# A nanobody against a plant epimerase/dehydratase domain

The nanobody covered a surface built around a lysine-rich helix, flanked by loops of mixed charge and a neighbouring aromatic patch. This surface belonged to the target, an NAD-dependent epimerase/dehydratase domain-containing protein from Pentapetalae.

Target sequence: MLPVLFPPLQYQTLRQALPKDQMMDENCWSDKEYCRATKNWYCLSKTEAESEAWEYAKTSGLDVVTICPSLILGPILHSAVNASSKVLIKLLKEGYESLENKLRHLVDVRDVAEALLLVYEKPEAEGRYICTAYAIRTKDLEEKLRNLYPNYSYPKSFTEEEAGIKLSSEKLQRLGWSYRPLEETLVDSVESYQKTGILD

Starting nanobody: QVQLVESGGGLVQSGDSLRLSCTASGRLSDFVDVGWYRQAPGKRRELVADIDELGEIDYADSVKGRFTISRDNTKDTVYLQMNSLKPEDTAVYYCNAMGRENGKDYWGKGTQVTVSS

Predicted complex (target, then binder):
Amino acid sequence: MLPVLFPPLQYQTLRQALPKDQMMDENCWSDKEYCRATKNWYCLSKTEAESEAWEYAKTSGLDVVTICPSLILGPILHSAVNASSKVLIKLLKEGYESLENKLRHLVDVRDVAEALLLVYEKPEAEGRYICTAYAIRTKDLEEKLRNLYPNYSYPKSFTEEEAGIKLSSEKLQRLGWSYRPLEETLVDSVESYQKTGILD
Amino acid sequence: QVQLVESGGGLVQSGDSLRLSCTASGRLSDFVDVGWYRQAPGKRRELVADIDELGEIDYADSVKGRFTISRDNTKDTVYLQMNSLKPEDTAVYYCNAMGRENGKDYWGKGTQVTVSS
Repeated sequence: MLPVLFPPLQYQTLRQALPKDQMMDENCWSDKEYCRATKNWYCLSKTEAESEAWEYAKTSGLDVVTICPSLILGPILHSAVNASSKVLIKLLKEGYESLENKLRHLVDVRDVAEALLLVYEKPEAEGRYICTAYAIRTKDLEEKLRNLYPNYSYPKSFTEEEAGIKLSSEKLQRLGWSYRPLEETLVDSVESYQKTGILD
Repeated sequence: QVQLVESGGGLVQSGDSLRLSCTASGRLSDFVDVGWYRQAPGKRRELVADIDELGEIDYADSVKGRFTISRDNTKDTVYLQMNSLKPEDTAVYYCNAMGRENGKDYWGKGTQVTVSS
């Protein structure tokens, strides 16, 4: 069995395919035509690559399992920033006048690593697995960070958003996966940013 | 050293459209986040729109539905299509890119957009 970790899901490319109040699960895929129309080549190539992996598994008989994480947070080892860590860095560093109150789907890198081990070890593991732990509005995330680290430059206000797309990891959790508390992930993330010099 | 060069600004009438372009001297795909900020006289610089390396887009509430950001990594260029322009959109528009090293920001020199009523 070959576990394959894919880059974080792009929720904006999913929303066009489903009713707005429906929970998205492993049957949901990015819309390739929407990716082409918006010239989102990253999302298109990622979606095509996973489709090709599944096609190869069918024709070869190879036992493949895919892990599809949400935005991955947790401690970093060096000062390199990515799209996932930017979620926290934008809240802590920039002092924005206003930000959108987006619904964020997040997971700790260490819990993603445990998910990879779990699907490797469990013979009943099959198909795609959404790997997400927390669903939190940006305003609530900022409040948690402000309570822990009151001296950073937080946004002054948040604009309201309609209901966000909900994302389920129930399939993975039924396999035995669990995740650590959000505050542990936040503390360990921010401390690593301080140690690497991204933050003061 | 990365340089960001904006183009497409100008003077237009209320209701008109403009398209801004920002070309990077290096690979645009090497940046975590690229986008547009604007600053009107006497006001703070504010986010207009950005697009990250995974294709996630953010818009300021005041421009949603009227402005569209896009990127073309083969041309190392980010675009801002501005439709239904209003006098309150008058500002200097700055291209911004966030680098991976310490989240360092790179800024263009800006391009003036003036919308008359």

All structures and outcomes below came from computer predictions, not from measurements. Residues are numbered sequentially along each chain rather than by an antibody scheme. Every substitution was made in the binder, on the best design so far, called the baseline.

## Round 1: Asn102 to Ser

Changing Asn102 to Ser in CDR3 left predicted affinity about the same, and the baseline stood. Serine kept the backbone-to-backbone hydrogen bond with target Ser79. A backbone hydrogen bond to target Lys93 disappeared, apparently at little cost.

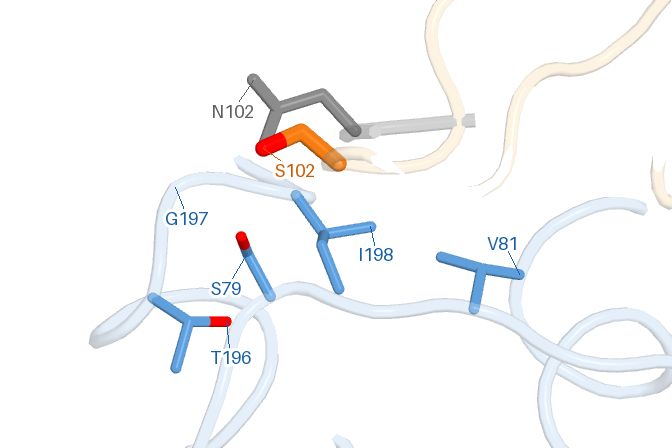
Asn102 to Ser near target Ser79, Val81 and Ile198, with the old side chain gray, the new one orange and target residues blue. The close-ups each come from a single predicted structure, whose polar contacts are dashed; the description keeps to bonds found in a majority of the models.

## Round 2: Leu54 to Phe and Ile57 to Thr

With Leu54 to Phe and Ile57 to Thr in CDR2, the design ranked about level, and neither was kept. Phenylalanine reached target Leu71 but gave up the contacts with target Gln10. Threonine preserved the main-chain hydrogen bond to target Lys102.

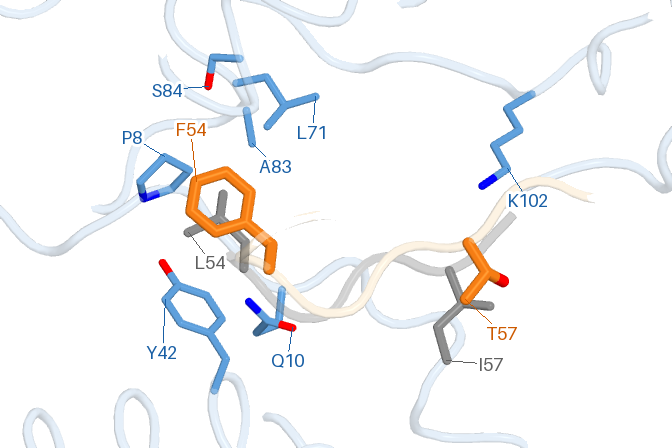
Leu54 to Phe and Ile57 to Thr, with target Gln10, Tyr42, Leu71, Ala83 and Lys102.

## Round 3: Gly55 to Tyr

Gly55 to Tyr in CDR2 raised predicted affinity and entered the baseline. Glycine had only grazed the target. Tyrosine lay against target Asn40, Trp41 and Tyr42, and its backbone hydrogen-bonded to target Gln10. The broad ring probably helped by covering an underused aromatic patch.

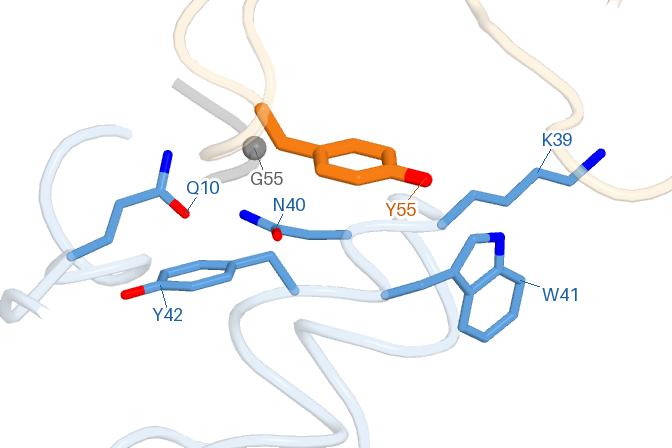
Gly55 to Tyr, with target Gln10, Asn40, Trp41 and Tyr42.

## Round 4: Tyr55 to Ala and Arg100 to Val

Tyr55 to Ala, together with Arg100 to Val in CDR3, ranked worse and was discarded. Of the tyrosine's partners, alanine retained only target Asn40. Valine touched target Ala80 and kept the backbone pairing with target Val81, but lacked arginine's additional hydrogen bond there. Either loss could have mattered.

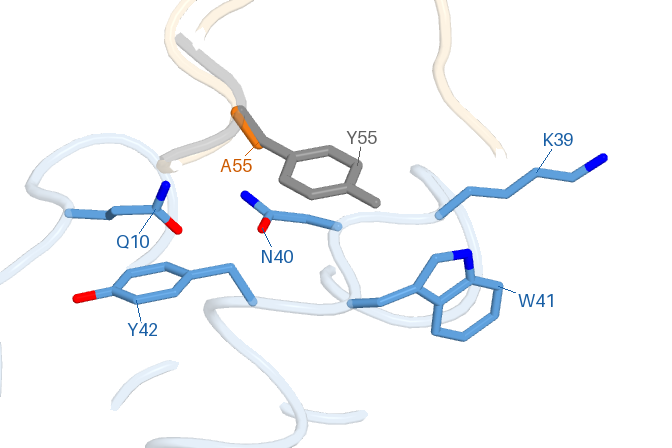
Tyr55 to Ala beside target Asn40, Trp41 and Tyr42.

## Round 5: Asp58 to Met and Asn102 to Asp

The predicted effect of Asp58 to Met in CDR2 with Asn102 to Asp was negative, so the baseline stayed. Methionine traded salt bridges with target Lys90 and Lys102 for nonpolar contact with target Leu99. Binder residue 102 lost its hydrogen bonds to target Ser79 and Lys93, leaving two plausible causes.

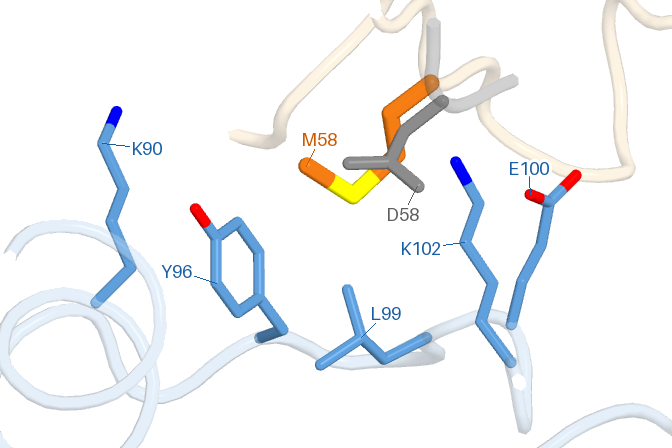
Asp58 to Met among target Lys90, Leu99, Glu100 and Lys102.

## Round 6: Tyr55 to Ser and Asp58 to Thr

A design with Tyr55 to Ser and Asp58 to Thr was predicted to bind more weakly and was dropped. Serine scarcely reached the aromatic patch, while threonine replaced its predecessor's salt bridges with a hydrogen bond and packing at target Lys90. Binder Asp52 also lost its bridge to target Lys86.

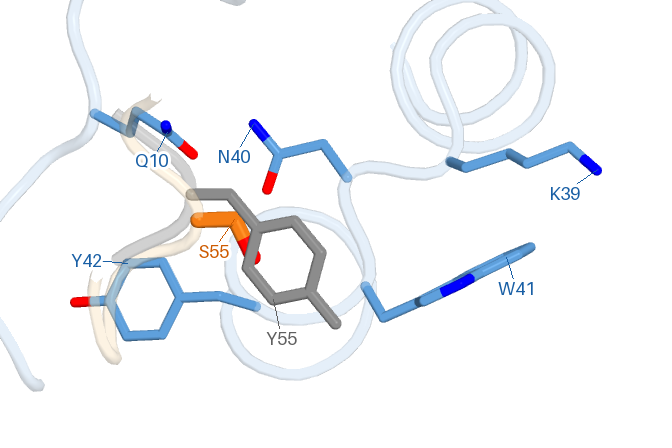
Tyr55 to Ser, with target Gln10, Asn40, Trp41 and Tyr42.

## Round 7: Asp52 to Ile

Predicted affinity fell with Asp52 to Ile in CDR2, and aspartate was retained. Isoleucine nestled against target Ala83, Lys86, Val87 and Lys90, but could not form the salt bridge to Lys86. Binder Leu54 and Tyr55 lost some packing too. The new nonpolar contact apparently failed to repay these losses.

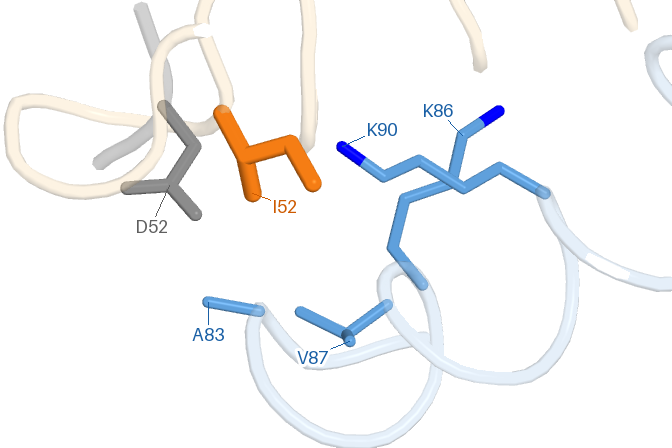
Asp52 to Ile beside target Ala83, Lys86, Val87 and Lys90.

## Round 8: Leu54 to Ile and Asp58 to Ser

Combining Leu54 to Ile with Asp58 to Ser gave a design predicted to bind more tightly, which became the baseline. Isoleucine, like leucine, rested on target Tyr42 and Ala83. Aspartate had bridged target Lys90 and Lys102 but sat near the negative target Glu100. Serine hydrogen-bonded to both Glu100 and Lys102, possibly relieving repulsion, although this round alone could not assign credit.

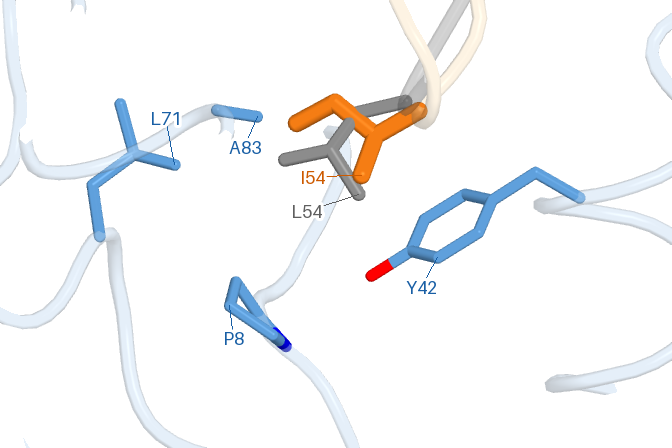
Leu54 to Ile among target Pro8, Tyr42, Leu71 and Ala83.

## Round 9: Ile57 to Glu and Gly99 to Ala

Ile57 to Glu, paired with Gly99 to Ala in CDR3, ranked better, and both were carried forward. Glutamate kept the backbone bond to target Lys102, and alanine brushed target Val81 where glycine had no lasting contact. Binder Leu47, in the framework, gained packing against target Tyr96. These small differences did not clearly explain the gain.

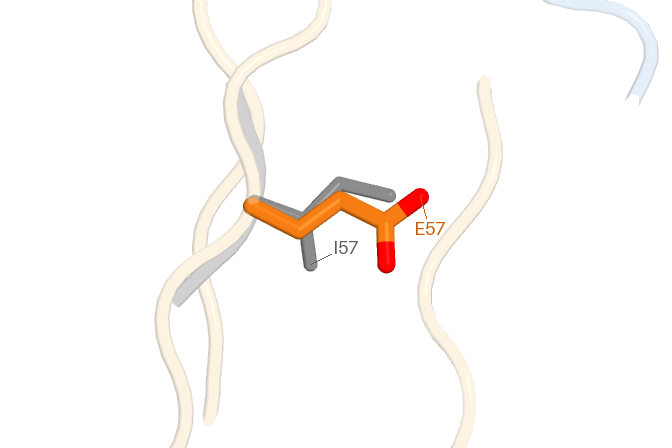
Ile57 to Glu, with no target residue close enough to be drawn.

## Round 10: Tyr55 to Gly and Ser58 to Asp

Reverting Tyr55 to Gly and Ser58 to Asp lowered predicted affinity, so the baseline held. Packing on the aromatic patch vanished, while aspartate regained both its salt bridges and its uneasy proximity to target Glu100. Binder Tyr59 lost its backbone bond to that glutamate, and binder Lys64 its bridge to target Glu161.

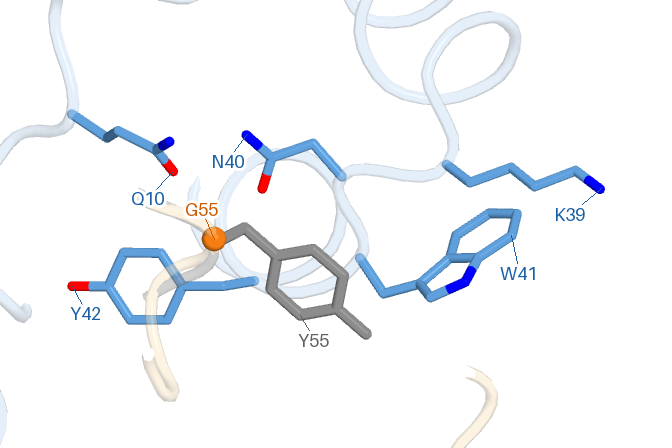
Tyr55 to Gly near target Gln10, Asn40, Trp41 and Tyr42.

## Round 11: Asp52 to Gly

Asp52 to Gly ranked worse and was not adopted. The salt bridge to target Lys86 gave way to a glancing contact. Since both bulky isoleucine and tiny glycine had fallen short here, the missing negative charge was the likeliest common cause.

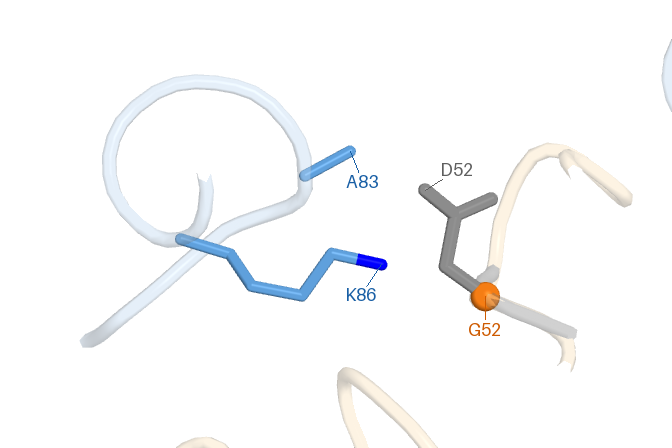
Asp52 to Gly, with target Ala83 and Lys86.

## Round 12: Arg100 to Asp

With Arg100 to Asp, predicted affinity fell sharply, and arginine stayed. The backbone pairing with target Val81 survived, but packing against target Ala80 was lost. That alone hardly explained so large a drop; the charge reversal may have contributed.

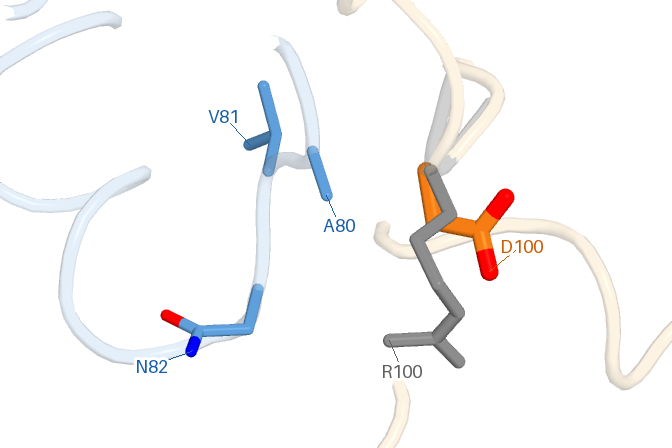
Arg100 to Asp beside target Ala80, Val81 and Asn82.

## Round 13: Asp33 to Lys and Arg100 to Ile

Asp33 to Lys in CDR1, together with Arg100 to Ile, ranked far worse and was discarded. Isoleucine preserved arginine's contacts with target Ala80 and Val81. Lysine removed the salt bridges to target Lys86 and Lys90 and brought positive charge to an already positive helix. This was a plausible cause, though the loss of arginine could also have counted.

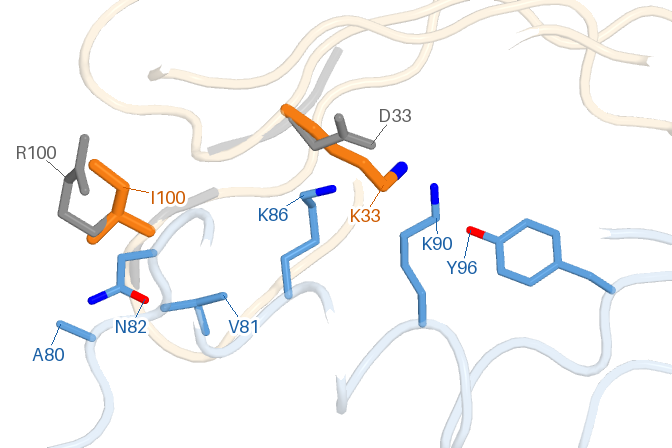
Arg100 to Ile and Asp33 to Lys, with target Ala80, Val81, Lys86 and Lys90.

## Round 14: Asp52 to Gln and Gly103 to Thr

Asp52 to Gln with Gly103 to Thr in CDR3 had a strongly negative predicted effect, and neither was kept. Previously, aspartate had bridged target Lys86 and the glycine backbone had bonded to target Lys93. The variant could not be placed reliably on the target, so its contacts offered no explanation.

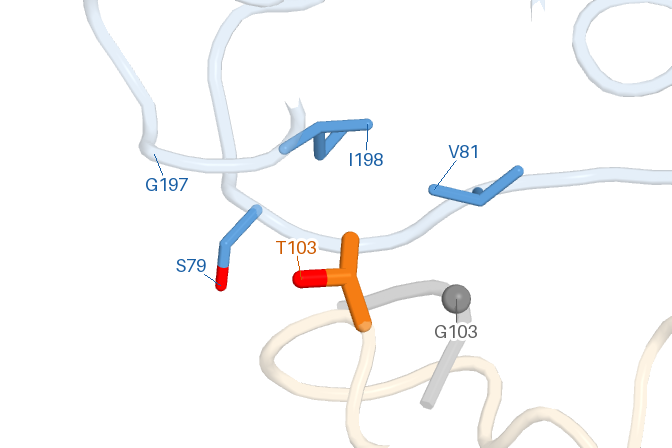
Gly103 to Thr, with target Ser79, Val81, Gly197 and Ile198.

## Round 15: Ile54 to Leu

Returning Ile54 to Leu made no appreciable difference to the ranking, and isoleucine remained. Both residues touched target Tyr42 and Ala83 and bonded through the backbone to target Gln10. Their equivalence suggested that binder Ser58 had supplied the gain in round 8.

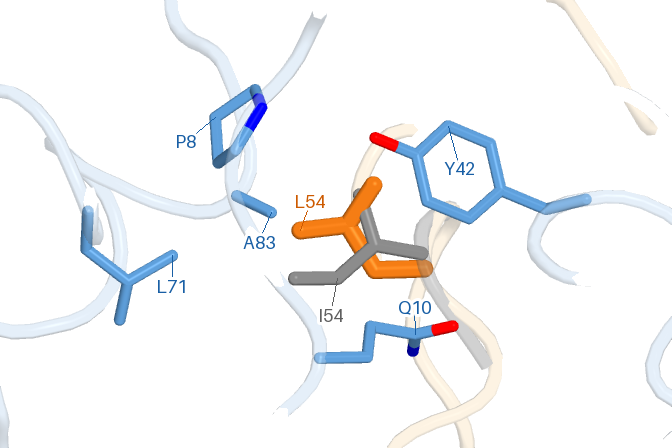
Ile54 to Leu near target Gln10, Tyr42 and Ala83.

## Round 16: Glu56 to Pro

After Glu56 to Pro in CDR2, the nanobody was predicted to bind far more weakly, and the baseline stood. Salt bridges to target Lys102 and Arg104 were replaced by faint contact with target Gln10, Gln12 and Asn40. Binder Arg44 also lost its bridge to target Glu97. Both the lost charge and proline's constrained backbone may have played a part.

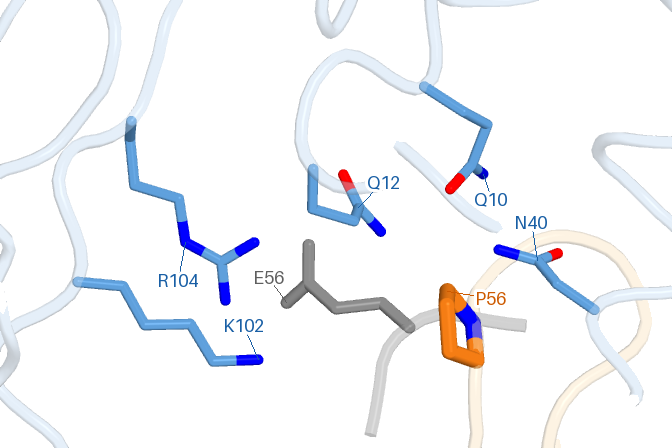
Glu56 to Pro among target Gln10, Gln12, Asn40, Lys102 and Arg104.

## Round 17: Tyr59 to Phe and Glu101 to Asn

Tyr59 to Phe in CDR2 and Glu101 to Asn in CDR3 left predicted affinity essentially unchanged and were not adopted. Phenylalanine kept the backbone bond to target Glu100, while asparagine bonded to target Ser79 through its main chain instead of its side chain. Losses elsewhere, including binder Asn102's backbone pairing with that serine, had little net effect.

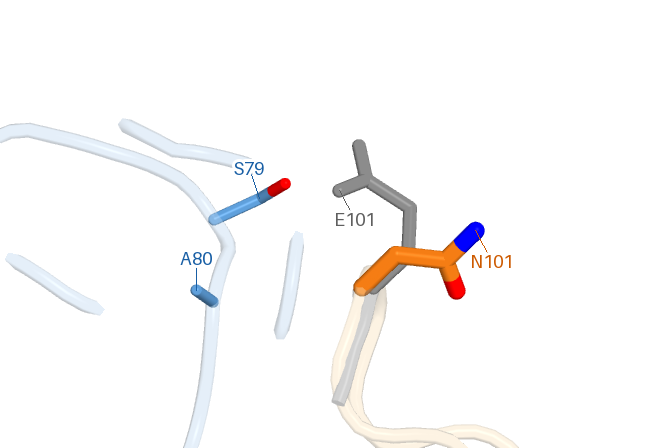
Glu101 to Asn beside target Ser79 and Ala80.

## The final design and what the target favored

The best design emerged in round 9 and carried Leu54 to Ile, Gly55 to Tyr, Ile57 to Glu, Asp58 to Ser and Gly99 to Ala. It ranked far better than the start, with a confidently predicted interface.

Final nanobody: QVQLVESGGGLVQSGDSLRLSCTASGRLSDFVDVGWYRQAPGKRRELVADIDEIYEESYADSVKGRFTISRDNTKDTVYLQMNSLKPEDTAVYYCNAMARENGKDYWGKGTQVTVSS

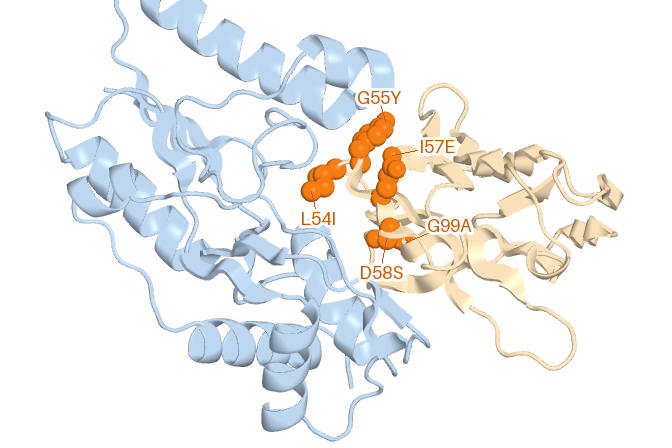
The final complex, with the target pale blue, the binder pale orange and side chains that differ from the start as orange spheres.

The predictions favored acidic side chains facing the target's positive charges. Binder Asp33, Asp50 and Asp52 met target Lys86 and Lys90, while binder Glu56 met target Lys102 and Arg104. Single substitutions supported Asp52 and Glu56 directly; Asp33 changed only in a pair, and Asp50 was untested. At binder position 58, where target Glu100 lay beside the lysines, small, neutral serine appeared preferable to an acid.

They also favored a large aromatic residue, tyrosine, at binder position 55 against target Asn40, Trp41 and Tyr42, with either leucine or isoleucine at 54. Arginine remained the preferred residue at binder position 100, beside target Ala80 and Val81. Binder Glu57 and Ala99 were supported only as a pair, and positions 57 and 59, which bonded through the backbone, tolerated the side chains tried.

The changes to avoid, according to the predictions, were removing the acid at binder position 52 or placing proline at 56 or aspartate at 100. Paired substitutions also cautioned against shrinking Tyr55 and reversing the charge at 33.